# Fitting a minibinder to a polyketide cyclase

Much of this site on the polyketide cyclase from Gordonia phthalatica offers little for a hydrogen bond to hold. It centres on a helix rich in leucine and glycine, flanked by largely nonpolar loops, with a strand and a few arginines nearby. A binder has to cover that uneven, oily surface while remaining folded and soluble.

Target sequence: MSANVIRTTALSRDAAWQAVSDHADIVNWAPRTNVELTPSTGDDPNGVGAVRRISGLLLPATIVERVTEFTPTERLSYAAEAGVPFRNYEATIVLRDRADGGTEVAWSATADGRFPGDDVLLRGLVLGLQTLLGRRMSAIAKAGGAQS

Starting minibinder: QEPFEYHFSYGGLGINNVFLPDDDDDDDMAEAIAEAIEFFDDVRKLLLKYPGKDEAIKFLDSFVNMFYEVAEDDADDDDDD

The two are predicted to dock like this:
């Protein structure tokens, strides 16, 4: 089963990438959370092999996700290892330039089907994540003023 | 103008109605959060029709509570400080 939610932002692709790829920044768009990052051994601590452990007062279990693809300004992929009600959850965020100078943000996910309605839950999750990320990107754009 | 619709649950789901808040339009962001909460309530009602979904419902409820926190924080900026 799969979900794909597409959104736009006025941020440049570089600025949108900073918001997407800074795993520690999740605390600023997922309320009441903490993030523990085991950094990648590569050039970027957020890159392939990084593991983010997301916990929080509102979460029933710690979410554990591993970065599987990391192409700066273009593509981030990750796989859930714990804390989500899906089997083999994998997700990808792709950034593309828009003609108007903003950025298209495509957030997709796949998981194995396990029960009736799990596809709706997966779609709701990805929609919700895009909404929270969109709110964060809007806040970044406003804090920067017209500097983009 | 017909607004912002969540059609994400209609069959096969590529997302047909991407809500696209402009960075200049805070009212659209607040509406997007409220619409997401309503959509999650519909998802919850669907999951309740099937036994053995307790962990999925707990996960969904936790995620919805994050949206309530976001909506309250945006309505009352004094609490964000």
């Amino acid at each position: 089963m799969s979900a794909n939610v597409i959104r736009t932002t006025a941020l440049s692709r570089d600025a949108a990438w900073q918001a997407v790829s800074d795993h520690a920044d999740i605390v600023n768009w997922a309320p009441r959370t903490n993030v523990e990052l085991t950094p990648s051994t590569g050039d970027d601590p957020n890159g392939v092999g990084a593991v983010r452990r997301i916990s929080g007062l509102l979460l029933p279990a710690t979410i554990v996700e591993r970065v599987t693809e990391f192409t700066p300004t273009e593509r981030l992929s990750y796989a859930a290892e714990a804390g989500v009600p899906f089997r083999n959850y994998e997700a990808t965020i792709v950034l593309r330039d828009r003609a108007d100078g903003g950025t298209e943000v495509a957030w997709s996910a796949t998981a194995d089907g396990r029960f009736p309605g799990d596809d709706v839950l997966l779609r709701g999750l990805v929609l919700g994540l895009q909404t929270l990320l969109g709110r964060r990107m809007s806040a970044i754009a406003k804090a920067g003023g017209a500097q983009s | 103008q017909e607004p912002f619709e969540y059609h994400f649950s209609y069959g096969g789901l590529g997302i047909n109605n991407v809500f696209l808040p402009d960075d200049d339009d805070d009212d659209d962001m607040a509406e997007a959060i409220a619409e997401a909460i309503e959509f999650f309530d519909d998802v919850r009602k669907l999951l309740l029709k099937y036994p053995g979904k307790d962990e999925a419902i707990k996960f969904l409820d936790s995620f919805v509570n994050m949206f309530y926190e976001v909506a309250e924080d945006d309505a009352d900026d004094d609490d964000d400080d």

Every structure and binding effect here is a prediction model's plausible guess, not a measurement. Mutations are always in the binder, and residues belong to it unless assigned to the target.

## Trial 1: K53Y

Lys53, in the loop between the binder's two helices, rests on target Phe115. With tyrosine there, predicted binding is stronger, and K53Y is kept. The ring reaches target Pro116 as well, probably suiting this nonpolar loop better than a flexible, charged chain does.

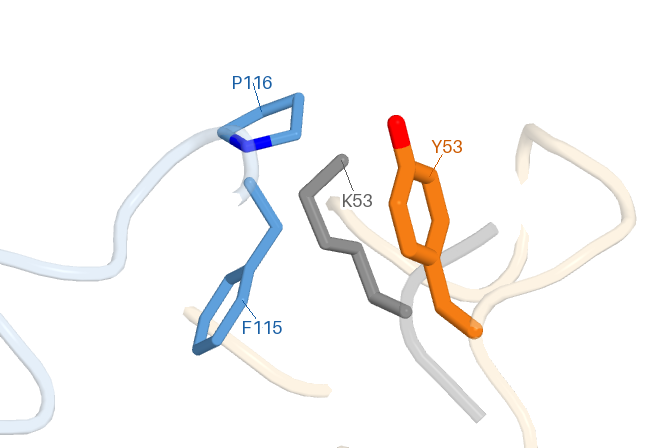
K53Y beside target Phe115 and Pro116, with the old side chain gray, the new one orange and target residues blue. Each close-up shows one of several predicted models, with close polar atoms joined by dashes; only those that persist from model to model count as bonds in the text.

## Trial 2: L47Y, F63R, M66L, E69W

Leu47, in the first helix, touches target Phe115 and Pro116. In the second, Phe63 meets target Leu59, Ile63 and Leu125, Met66 meets target Ala30 and Pro31, and Glu69 forms a salt bridge with target Arg32. The variant scores far below the best design so far, with no reliable placement on the target. Burying arginine among nonpolar residues is a likely cause, though any of the four could contribute.

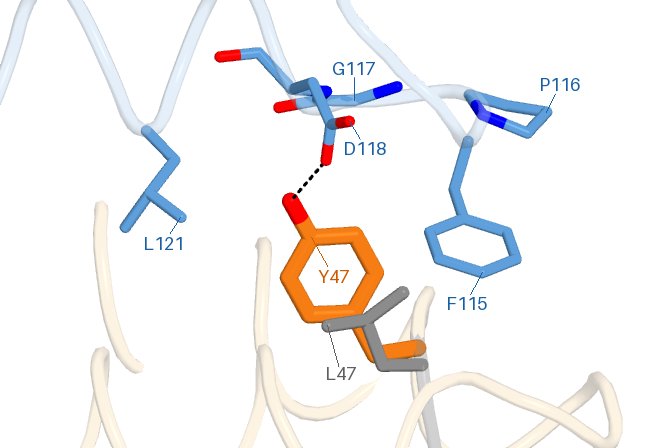
L47Y near target Phe115, Pro116 and Leu121.

## Trial 3: V18I, D23A, F40I, F59V

Val18 pairs its backbone with target Ile6, while Asp23 makes polar contacts with target Arg7, Thr9 and Ser138. Phe40 covers target Leu121, Gly124 and Leu125, and Phe59 touches target Val84, Pro85 and Leu125. Together the mutations are predicted to impair binding. Both isoleucines retain the old contacts, but Ala23 loses its salt bridge and Val59 reaches only target Pro85, so the two shortened side chains are the likelier culprits.

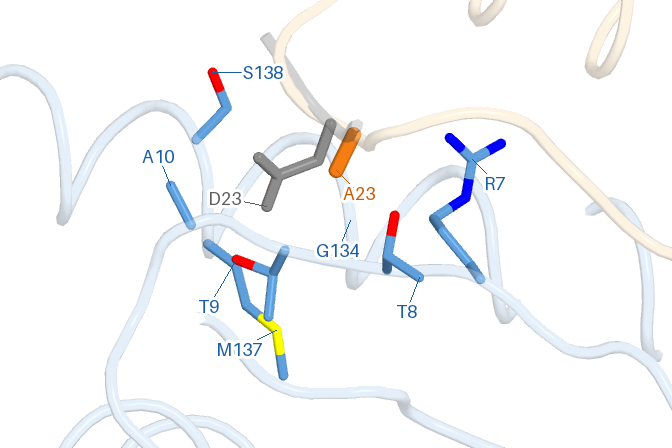
D23A near target Arg7, Thr9 and Ser138.

## Trial 4: F40Q

Phe40, in the first helix, lies over target Gly124, between the target's Leu121 and Leu125. Predicted binding is much weaker with glutamine, and the model finds no convincing complex. An amide buried here would presumably give up water with few hydrogen bonds in return.

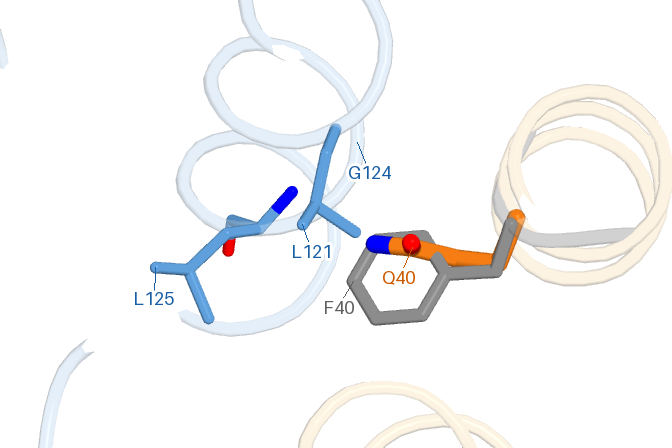
F40Q laid onto the earlier pose, beside target Leu121, Gly124 and Leu125.

## Trial 5: F4M

Phe4, in the binder's first strand, has no consistent target contact at this stage. Methionine leaves predicted binding essentially unchanged and is not kept. It makes no lasting contact either.

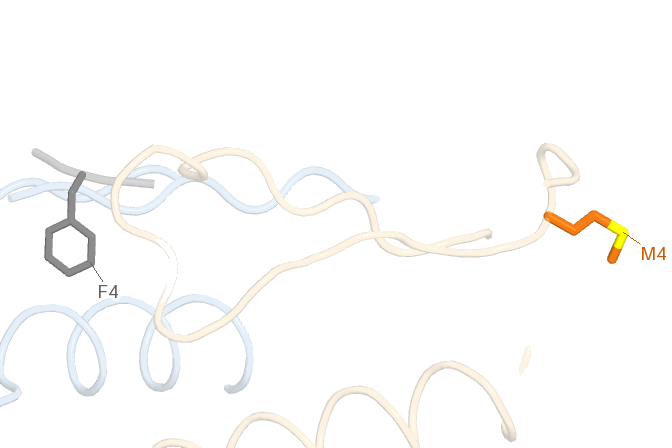
F4M, with the old binder laid onto the new pose and no target residue close enough to draw.

## Trial 6: A36M, Y53W

Ala36, in the first helix, touches target Leu127, and Tyr53 sits on target Phe115 and Pro116. The pair scores below the best design so far. Both larger side chains keep the same partners, while backbone bonds from Val18 and Leu20 to target Ile6 disappear. The added bulk may disturb the fit without reaching anything new.

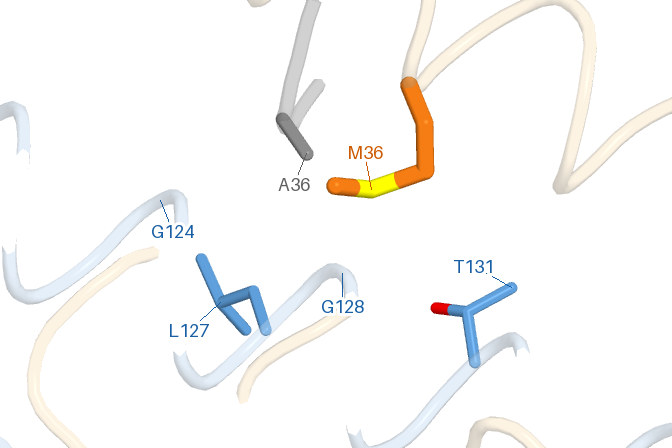
A36M facing target Gly124, Leu127, Gly128 and Thr131.

## Trial 7: V18Q

Val18, a loop residue, touches target Val5 and hydrogen-bonds to the backbone of target Ile6. Glutamine is predicted to improve binding and is carried forward. The binder shifts: Gln18 and Leu20 leave the target's strand, His7 meets target Ile6, and Phe39 reaches target Arg123. Releasing the loop may allow a better overall fit.

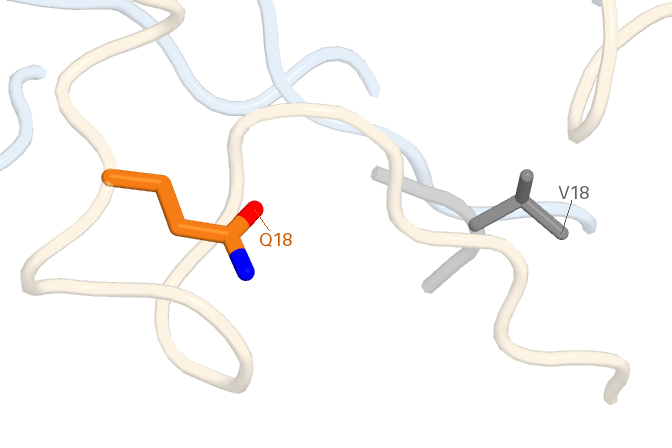
V18Q, with the old binder laid onto the new pose and no target residue within drawing range.

## Trial 8: I15S

Ile15, in the same loop, now has no regular partner on the target. With serine, predicted binding is far weaker and the binder's position becomes uncertain. Interface contacts do not explain this; a nonpolar side chain here may support the binder's own fold.

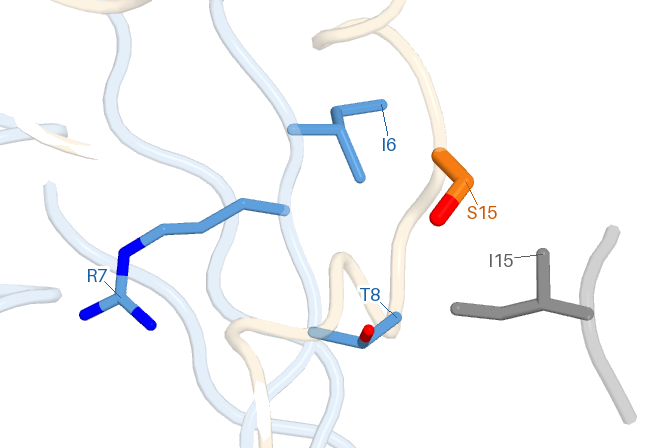
I15S laid onto the earlier pose, near target Ile6, Arg7 and Thr8.

## Trial 9: Q18I

Gln18 makes no persistent contact with the target. The isoleucine variant scores below the best design so far. The pose moves again, with Ile18 pairing its backbone to target Asn4 and Ile6, and His7 losing its contact. Like valine, isoleucine favors strand geometry, and it seems to draw the loop into a less favorable arrangement despite the added bonds.

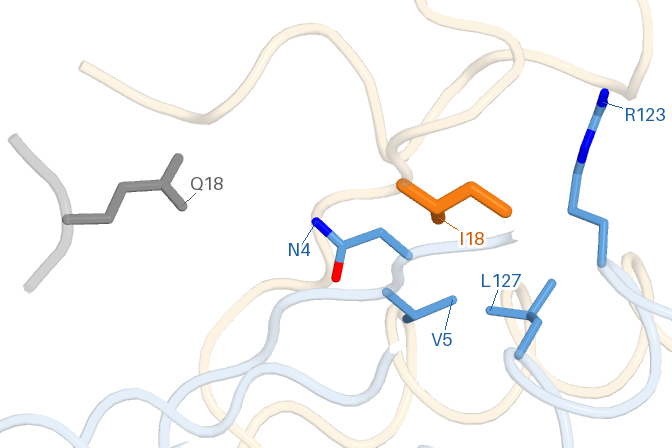
Q18I near target Asn4, Val5 and Arg123, with the old binder laid onto the new pose.

## Trial 10: Y10F

Tyr10, in a loop, leans on target Arg7 and Gly134. Removing its hydroxyl is predicted to impair binding severely, leaving no dependable pose. The hydroxyl had no evident hydrogen bond to the target, so the contacts leave this unexplained.

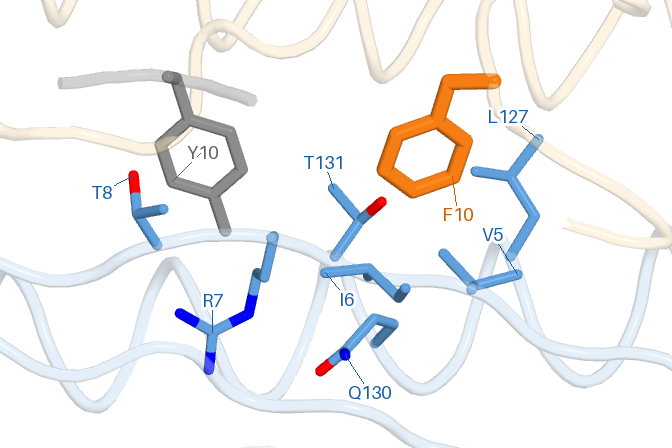
Y10F laid onto the earlier pose, near target Arg7, Gln130 and Thr131.

## Trial 11: H7D, F40H

His7, in the first strand, touches target Ile6, and Phe40 covers target Leu121, Gly124 and Leu125. Predicted binding is much weaker, with no credible docking. Both mutations put more polar groups against nonpolar partners. Histidine at position 40 may fail as glutamine did, but Asp7 could also be responsible.

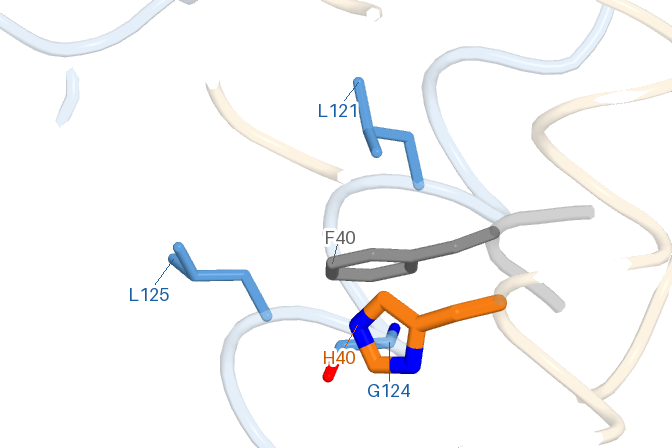
F40H against target Leu121, Gly124 and Leu125.

## Trial 12: N16D, F19T, F39Y, D74I

Loop residues Asn16 and Phe19 have no stable target contacts. Phe39, in the first helix, touches target Val120, Arg123 and Gly124, and Asp74, in the second, forms a salt bridge with target Arg135. This set scores above the best design so far, and all four are kept. Asp16 and Thr19 stay clear of the target, Tyr39 retains target Val120 and Gly124, and Ile74 lies against the arginine. That salt bridge appears dispensable, but no single mutation can be credited.

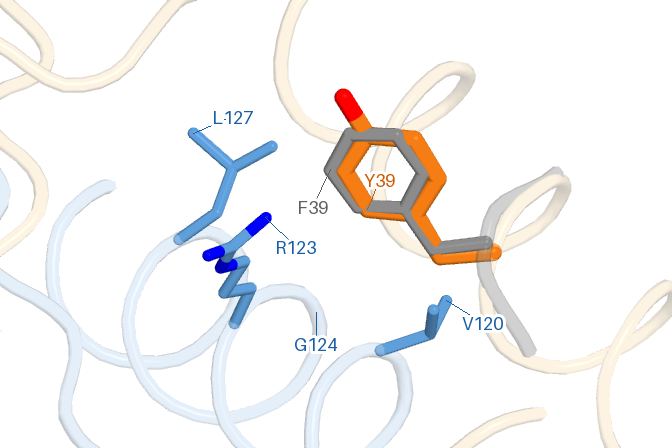
F39Y beside target Val120, Arg123, Gly124 and Leu127.

## Trial 13: L20I, D22P, E69V, V70I

Leu20 and Asp22 lie in a loop, without lasting target contacts. In the second helix, Glu69 pairs with target Arg32, and Val70 touches target Pro31, Leu132 and Arg135. The combination is predicted to impair binding greatly. Val69 cannot form the salt bridge, Ile70 loses target Arg135, and Pro22 meets target Thr8. The lost charge pair or a stiffened loop could be to blame.

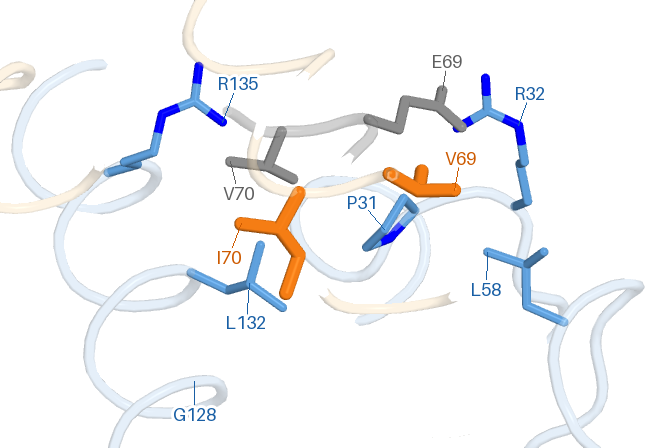
V70I and E69V near target Pro31, Arg32, Leu132 and Arg135.

## Trial 14: I15V

Ile15 still has no consistent contact with the target. The valine variant scores about level with the best design so far and is set aside. Val15 also stays off the target. Since valine is tolerated and serine was not, a branched, nonpolar side chain probably serves the binder's own structure here.

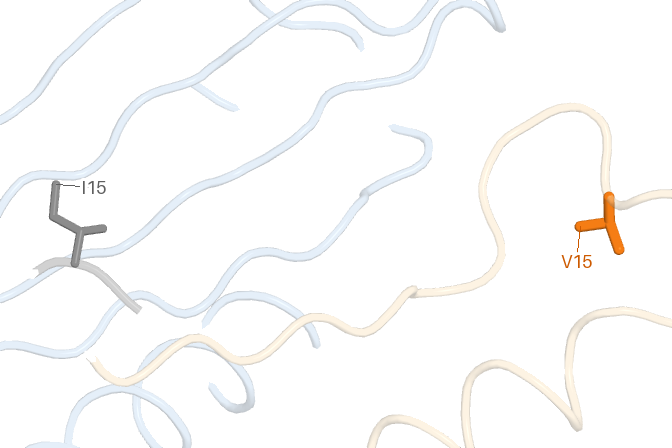
I15V, with the old binder laid onto the new pose and no target residue near enough to show.

## Trial 15: Y53G, F59S, L60M, N65H

Tyr53 covers target Phe115 and Pro116. In the second helix, Phe59 touches target Ile63, Val84 and Pro85, Leu60 meets target Leu121, and Asn65 grazes target Leu58. Predicted binding is far weaker. The pose shifts, Gly53 loses contact and Ser59 retains only target Pro85, while Met60 and His65 keep their partners. Removing two aromatic rings is the likeliest cost.

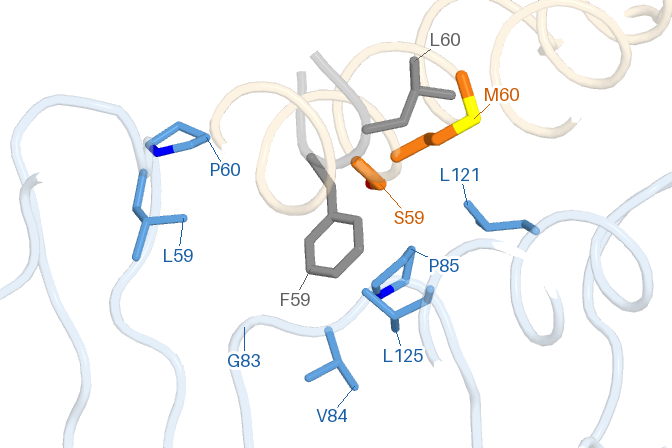
F59S and L60M near target Val84, Pro85, Leu121 and Leu125.

## Trial 16: I33L, F40L

In the first helix, Ile33 touches target Gly128 and Thr131, and Phe40 spans target Leu121, Gly124 and Leu125. The two leucines are predicted to improve binding and are kept. Leu33 now reaches target Leu132, and Leu40 cedes target Leu125, which Phe59 picks up. The helices may nest better, though the two mutations' effects cannot be separated.

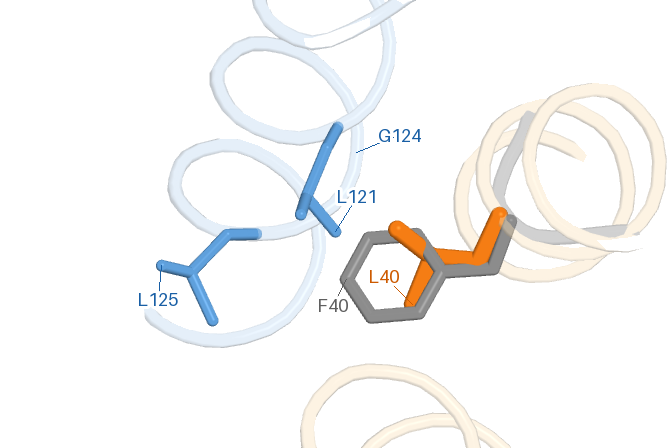
F40L beside target Leu121, Gly124 and Leu125.

## The resulting design

The best design overall carries N16D, V18Q, F19T, I33L, F39Y, F40L, K53Y and D74I. It scores far above the start, with a confidently modelled interface.

Final sequence: QEPFEYHFSYGGLGIDNQTLPDDDDDDDMAEALAEAIEYLDDVRKLLLKYPGYDEAIKFLDSFVNMFYEVAEDIADDDDDD

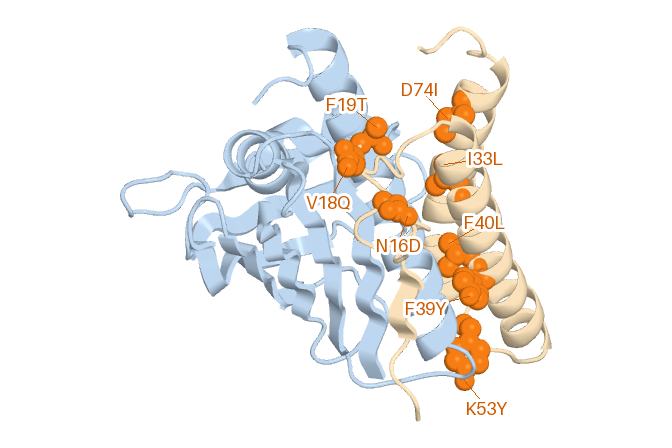
The whole final complex, with the target pale blue, the binder pale orange and the side chains that differ from the start as orange spheres.

## What this target wants

The predictions favor two binder helices laying nonpolar side chains along the target's helix. Leu33, Ala36, Tyr39, Leu40 and Val43 line one side, and Phe59, Phe63, Met66, Phe67 and Val70 cover the other side and the neighbouring loops. Position 40 accepts phenylalanine or leucine, and tyrosine at 53 suits target Phe115 and Pro116. At the edges, Glu69 pairs with target Arg32, while Phe4, Tyr6 and Phe8 make backbone bonds to the target's first strand.

Away from the final interface, the predictions favor keeping Tyr10, isoleucine or valine at 15, and glutamine at 18. They argue against a polar side chain at 40 and, less firmly because the mutations came in groups, against a charge at 63, a small residue at 59, extra bulk at 36 and 53, or losing Glu69.